Q: The target is PRTRC system protein C from Betaproteobacteria, possibly just one domain of it: MKTETLIREFRYNGAKLADPSPTFSLQQVRDFYGNTYPEIVNAEIEGPEVAGNRNVYTFRRAVGTKG

The starting binder is a 122-residue nanobody: QVQLVETGGGLVQPGGSLRLSCTASGYTLDNYQDNWVRQAPGKGLEWLSGINSRNGEIYYVDSVKGRFTISRDNAKNTLYLQMNSLQPDDTAVYFCARIEVSPDGKSTSVYWGQGTQVTVSS

In silico complex, binder last:
Amino acid sequence: MKTETLIREFRYNGAKLADPSPTFSLQQVRDFYGNTYPEIVNAEIEGPEVAGNRNVYTFRRAVGTKG
Amino acid sequence: QVQLVETGGGLVQPGGSLRLSCTASGYTLDNYQDNWVRQAPGKGLEWLSGINSRNGEIYYVDSVKGRFTISRDNAKNTLYLQMNSLQPDDTAVYFCARIEVSPDGKSTSVYWGQGTQVTVSS
Repeated sequence: MKTETLIREFRYNGAKLADPSPTFSLQQVRDFYGNTYPEIVNAEIEGPEVAGNRNVYTFRRAVGTKG
Repeated sequence: QVQLVETGGGLVQPGGSLRLSCTASGYTLDNYQDNWVRQAPGKGLEWLSGINSRNGEIYYVDSVKGRFTISRDNAKNTLYLQMNSLQPDDTAVYFCARIEVSPDGKSTSVYWGQGTQVTVSS
């Protein structure tokens, strides 16, 4: 079993966030980090963007997200 | 490297209470968040609560608010979860997890305990 899925990578506000578990949904990952980064709970989830063997997800603050 | 060990699980009747503990050993960093997460049989992981080491802020998922209380004893480097009014659907393996923020603030690491079983059964 070489690779079944791409590795998830998370980004927020210039920081690379460790994936707490492959079984967490994207919303669960965002919520998991909520006490570390309180504003992340309101962030939009962008991605995935494929980079090599990774799916990169970026949590972006909601300010101006409508357009 | 931090190591986390959960204790306090067991069998309890509906309406009962348990207090879980998670003791951390190894090095001590000052910028981290401790969390409780559970996994019910056949289901994915569910984050329940977290407490921030620097400002003490606490957050709960709505389903446990009012019933569960997270706390820390910093002198013992121990995280607690007081669980009251337990019901059968609270049956799960409960894990503590620590998010550590790197000294330069540019990355995080997550450490997990082995889990402790909580069974709520009439």

How does it sit on the target?

A: All structures and binding outcomes here are computed, and none has been checked by experiment. Numbering runs sequentially along each chain rather than by an antibody scheme.

The binder's CDR1 and CDR2 loops meet a helical stretch of the target, where binder Gln33 hydrogen-bonds to the backbone of target Phe32, Asn35 and Thr36. CDR3 touches that helix too, and pairs with a target strand at Lys16. Framework residues Leu45, Trp47 and Trp112 rest against target Phe24, Phe32 and Pro20, respectively.

Q: In the binder's CDR3, Ala97 only grazes target Phe32. Would mutating alanine 97 to valine make the complex more or less stable?

A: Less stable, by prediction, so the starting design remains the current lead. The variant cannot be placed reliably on the target; there may be too little room for a branched side chain.

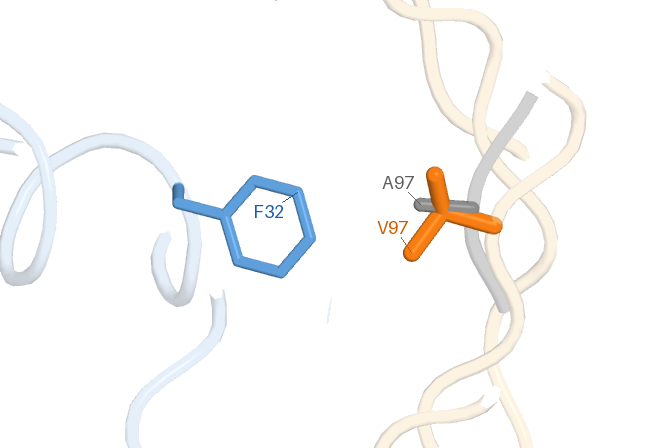
Alanine 97 to valine beside target Phe32, with the old side chain in gray, the new one in orange and the target in blue. Throughout, dashed lines are the polar contacts of just the one model drawn; the text goes by what most predictions agree on, which may be fewer bonds.

Q: Binder Asn52 in CDR2 hydrogen-bonds to the backbone of target Asn35, while Asp104 in CDR3 has no consistent contact. Is a design with asparagine 52 to tyrosine and aspartate 104 to serine worth pursuing?

A: Yes, it is predicted to bind far better, and it becomes the current lead. Tyr52 lies against target Asn35 and Thr36, while Ser104 has no lasting contact either. Binder Trp112 gains packing with target Phe24, and binder Gln33 loses its packing with target Thr36. The broad ring covering the helix probably explains the gain, though this design cannot separate the two mutations.

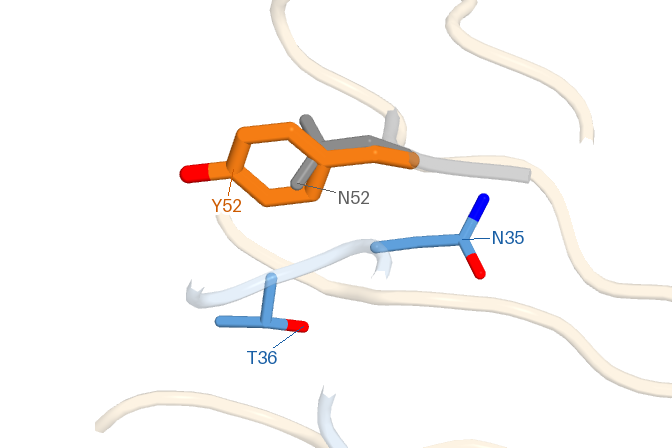
Asparagine 52 to tyrosine, with target Asn35 and Thr36.

Q: Binder Thr108 in CDR3 pairs backbones with target Lys16, packs against target Leu17 and Tyr33, and hydrogen-bonds to that tyrosine and the target's Ala18 backbone. Which way does binding move with threonine 108 to aspartate?

A: Sharply downward in the prediction, and no dependable binding arrangement emerges. Threonine offers both a hydroxyl for hydrogen bonding and a methyl for packing. Aspartate likely fills neither role well, and puts a charge against largely nonpolar neighbors.

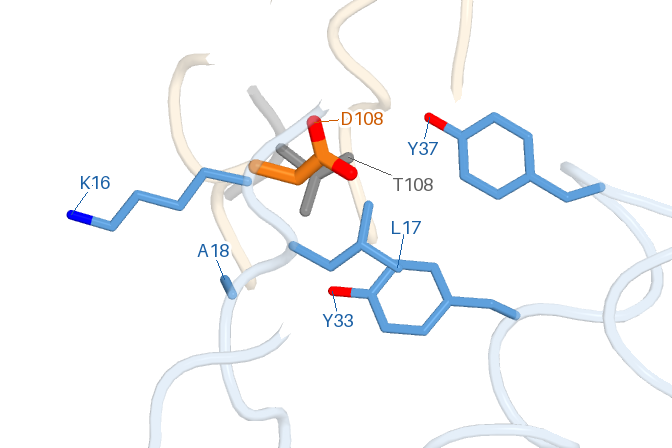
Threonine 108 to aspartate, overlaid on the earlier design's pose, with target Lys16, Leu17, Ala18, Tyr33 and Tyr37.

Q: Binder Glu57 in CDR2 hydrogen-bonds through its backbone to target Asn35. What does glutamate 57 to arginine do to binding?

A: It strengthens predicted binding, and the current lead now carries Tyr52, Arg57 and Ser104. Arg57 keeps the original bond, adds one to the backbone of target Asn35 and lies against target Pro38. Binder Tyr59 also picks up target Gly34. Arginine's long reach and hydrogen-donating tip seem to suit this part of the helix.

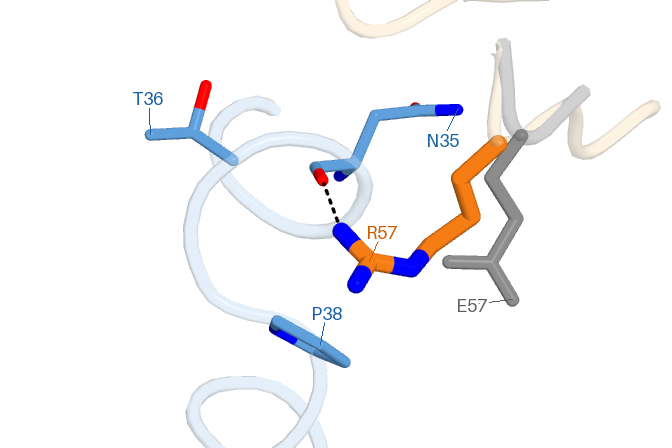
Glutamate 57 to arginine, with target Asn35, Thr36 and Pro38.

Q: In CDR3, Ile99 sits against target Phe32 and Tyr33, and binder Val110 against target Pro20. How about isoleucine 99 to leucine with valine 110 to alanine? Worth it?

A: Probably not; binding is predicted to fall steeply. Leu99 keeps both aromatic partners, but Ala110 only brushes target Ala18 and Pro20. Lost nonpolar packing at the proline is a plausible cause, although leucine's different shape may contribute.

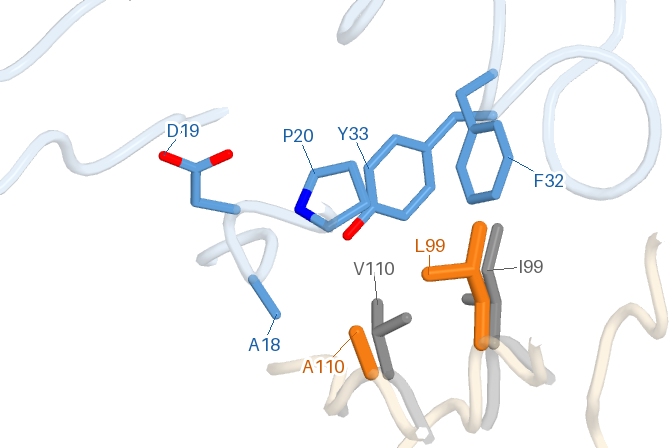
Isoleucine 99 to leucine and valine 110 to alanine, with target Ala18, Asp19, Pro20, Phe32 and Tyr33.

Q: Binder Tyr52 rests on target Asn35 and Thr36. Is the design with tyrosine 52 to isoleucine predicted to bind less well than the current lead?

A: Yes, much weaker binding is predicted. Ile52 packs against target Asn35 alone. Binder Thr108 gains contact with target Tyr37, but binder Gln33 loses its hydrogen bonds to target Phe32 and Asn35. A compact, branched side chain apparently cannot cover the helix as the ring does.

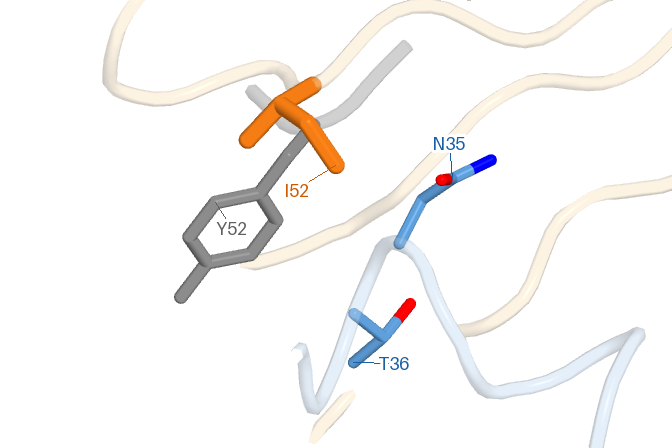
Tyrosine 52 to isoleucine, with target Asn35 and Thr36.

Q: The binder's own Asn35, in CDR1, touches target Phe32, and its Lys106, in CDR3, pairs backbones with target Lys16. With asparagine 35 to tyrosine and lysine 106 to methionine, would the complex be more or less stable?

A: Much less stable, as modelled, with no trustworthy pose to inspect. Methionine can in principle keep a backbone pairing, so crowding by the tyrosine is the likelier cause, but neither mutation is isolated.

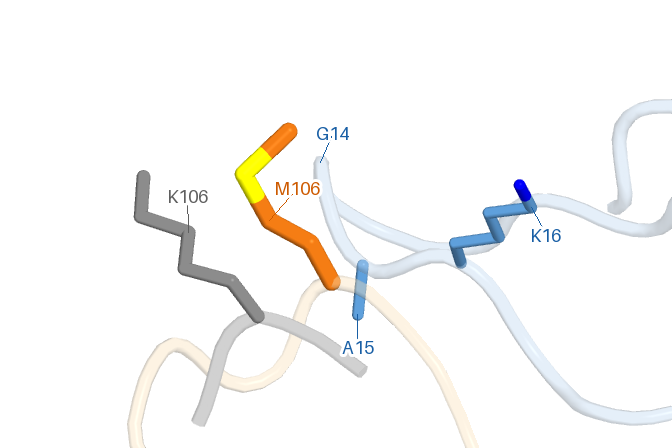
Lysine 106 to methionine, overlaid on the earlier design's pose, with target Gly14, Ala15 and Lys16.

Q: Tyrosine 52 to asparagine would replace the ring on target Asn35 and Thr36 with the binder's starting residue. Is that worth pursuing?

A: No, it is predicted to bind far worse. Asn52 regains its bond to the backbone of target Asn35, but the ring's packing goes, as do binder Gln33's hydrogen bonds to target Phe32 and Asn35. Since Ser104 stays in the binder, this supports tyrosine as the source of the earlier gain.

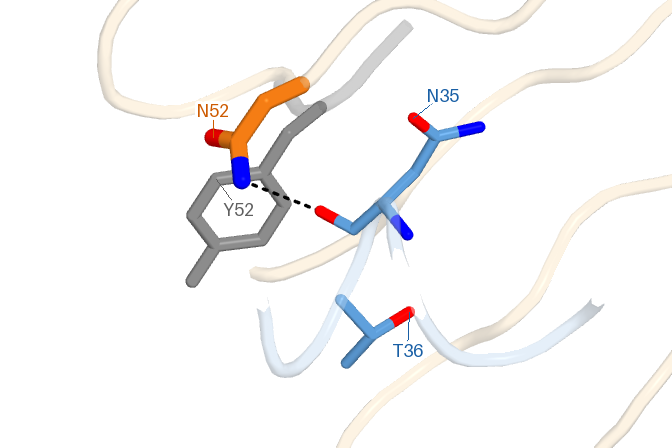
Tyrosine 52 to asparagine, with target Asn35 and Thr36.

Q: At that same contact with target Asn35 and Thr36, in which direction does tyrosine 52 to aspartate take binding?

A: Downward: computed binding deteriorates greatly. Asp52 hardly reaches either residue, and binder Tyr59 loses target Gly34, although binder Thr108 gains target Tyr37. Aspartate is probably too short, and its charge may be costly to shield from water.

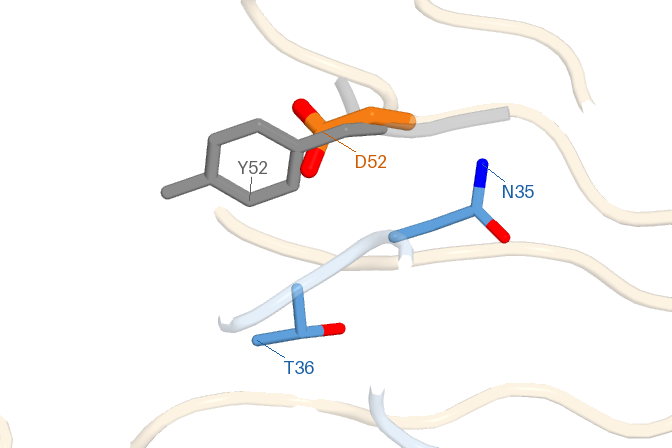
Tyrosine 52 to aspartate, with target Asn35 and Thr36.

Q: Binder Ile58 in CDR2 just skims target Asn35, which binder Tyr52 covers along with target Thr36. What do tyrosine 52 to arginine and isoleucine 58 to leucine do together?

A: They weaken predicted binding considerably. Arg52 packs only against target Thr36, Leu58 makes no consistent contact, and binder Gln33 loses a hydrogen bond to target Asn35. New contacts, from binder Leu45's backbone to target Gln28 and from binder Thr108 to target Tyr37, do not compensate. Losing the ring is the likely problem, though leucine may share the blame.

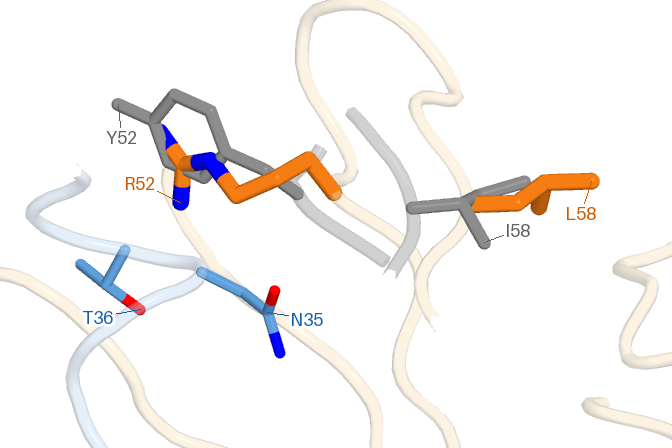
Tyrosine 52 to arginine and isoleucine 58 to leucine, with target Asn35 and Thr36.

Q: Binder Asn35 lies against target Phe32. Is the design with asparagine 35 to phenylalanine expected to bind less well than the current lead?

A: Yes, far weaker binding is expected, and the design finds no convincing placement. Aromatic rings often pack well together, but this spot probably lacks space for another, which would also fit the design with tyrosine here.

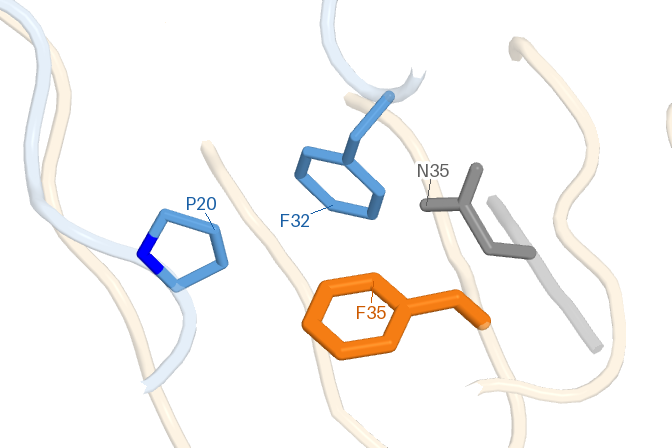
Binder asparagine 35 to phenylalanine, with target Pro20 and Phe32.

Q: Binder Arg57 hydrogen-bonds with target Asn35 and leans on target Pro38. Is arginine 57 to valine worth a try?

A: Probably not; binding is predicted to fall. Val57 keeps the bond made by its own backbone, but loses the one to the target's backbone and the contact with Pro38. Valine presumably lacks the necessary length and polar tip.

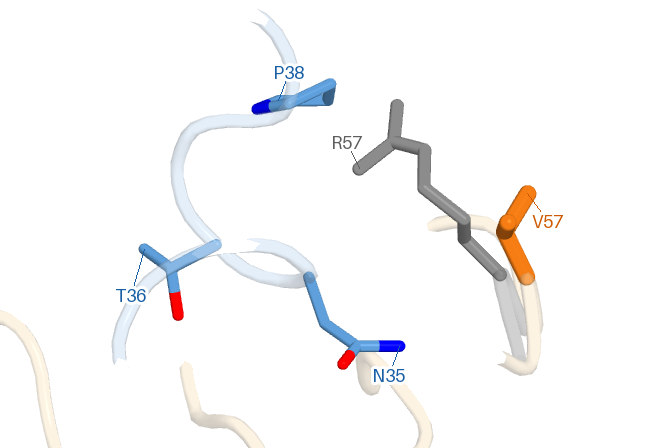
Arginine 57 to valine, with target Asn35, Thr36 and Pro38.

Q: Binder Ser109 in CDR3 lightly touches target Ala18, while binder Arg57 engages target Asn35 and Pro38. Would arginine 57 to phenylalanine with serine 109 to tyrosine leave the complex more or less stable?

A: Far less stable, according to the prediction, and the pose is too uncertain to read contacts from. Phenylalanine cannot hydrogen-bond as arginine's side chain does, but either mutation could be responsible.

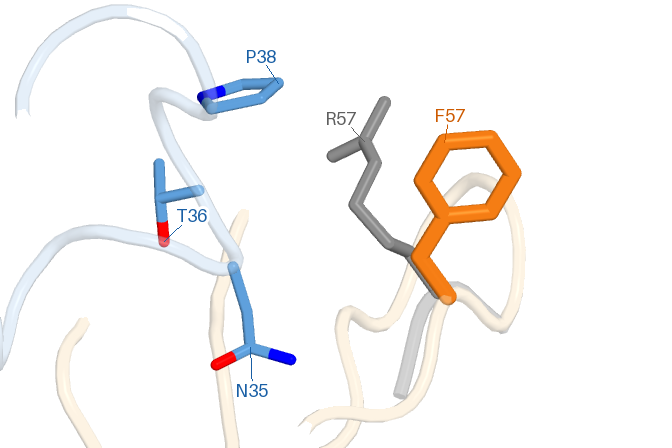
Arginine 57 to phenylalanine, overlaid on the earlier design's pose, with target Asn35, Thr36 and Pro38.

Q: Is serine 109 to tyrosine worth pursuing alone, at that light contact with target Ala18?

A: No, it is modelled as binding far worse. Tyr109 still only grazes target Ala18, so the contacts do not explain the drop. Because this mutation is so costly alone, the previous design says little about phenylalanine at binder position 57.

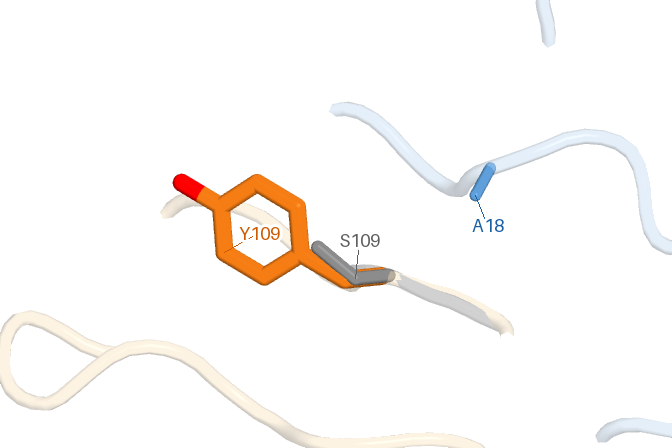
Serine 109 to tyrosine, with target Ala18.

Q: Binder Tyr52 covers target Asn35 and Thr36, and binder Lys106 pairs with the backbone of target Lys16. Which way does binding go with tyrosine 52 to leucine and lysine 106 to valine?

A: Steeply downward, by prediction. Val106 keeps the backbone pairing, but Leu52 scarcely meets either partner. Binder Gln33 also loses a hydrogen bond to target Asn35, and binder Arg57 comes off target Pro38. That points toward the missing ring, without clearing the valine.

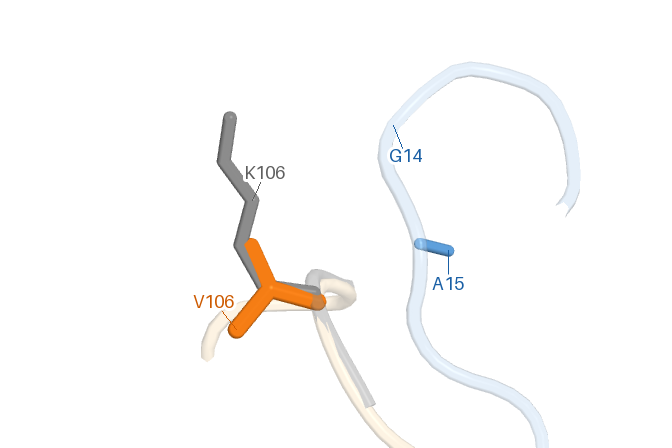
Lysine 106 to valine, with target Gly14 and Ala15.

Q: Binder Arg57 contacts target Asn35 and Pro38, and binder Ile99 contacts target Phe32 and Tyr33. What do arginine 57 to lysine and isoleucine 99 to leucine do to binding?

A: They greatly weaken it in the prediction. Leu99 retains both partners, whereas Lys57 holds no lasting contact. Binder Gln33 loses its bond to the backbone of target Asn35, and binder Tyr59 loses target Gly34. Positive charge alone seems not to replace arginine, but Leu99 appears in two much poorer designs and never alone, so it may matter too.

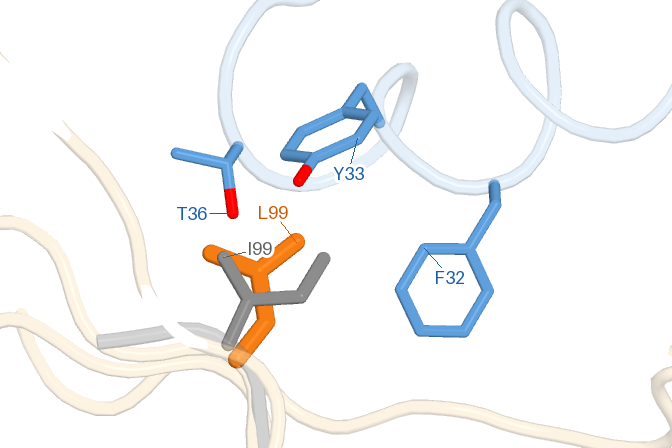
Isoleucine 99 to leucine, with target Phe32, Tyr33 and Thr36.

Q: Which design comes out best overall?

A: The one combining asparagine 52 to tyrosine, glutamate 57 to arginine and aspartate 104 to serine. It is predicted to bind far better than the start, with a confidently modelled interface. Its sequence is: QVQLVETGGGLVQPGGSLRLSCTASGYTLDNYQDNWVRQAPGKGLEWLSGIYSRNGRIYYVDSVKGRFTISRDNAKNTLYLQMNSLQPDDTAVYFCARIEVSPSGKSTSVYWGQGTQVTVSS

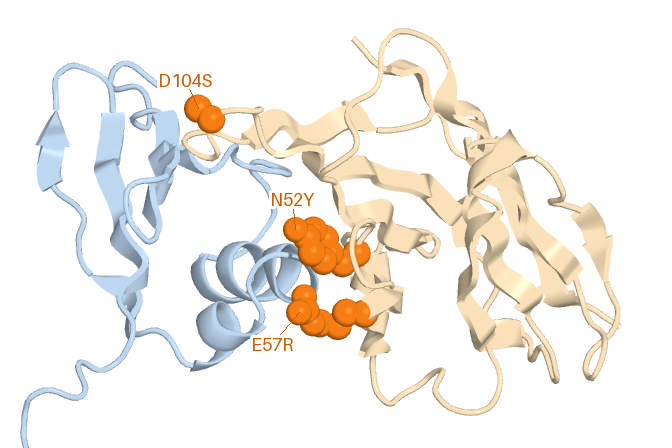
The whole final complex, with the target in pale blue, the binder in pale orange and the side chains that differ from the start as orange spheres.

Q: What does this target want from a binder?

A: The predictions favor close coverage of the target helix around Phe32, Asn35 and Thr36. On the binder, that means tyrosine's broad ring at 52, arginine's reach and hydrogen bonding at 57, and Gln33 bonded to the helix backbone, with Trp47, Tyr59 and Ile99 packing alongside. Toward the target's strand and neighboring loop, they favor a small, hydroxyl-bearing threonine at binder position 108 and probably valine's nonpolar bulk at 110. Binder position 106 contributes a backbone pairing, while Ser104 has no demonstrated role.

They argue against extra bulk at binder positions 35, 97 and 109, aspartate at 108, a short nonpolar residue at 57, and every replacement tried for Tyr52. Even the conservative swaps to lysine at 57 and leucine at 99 are, together, predicted to cost much of the binding.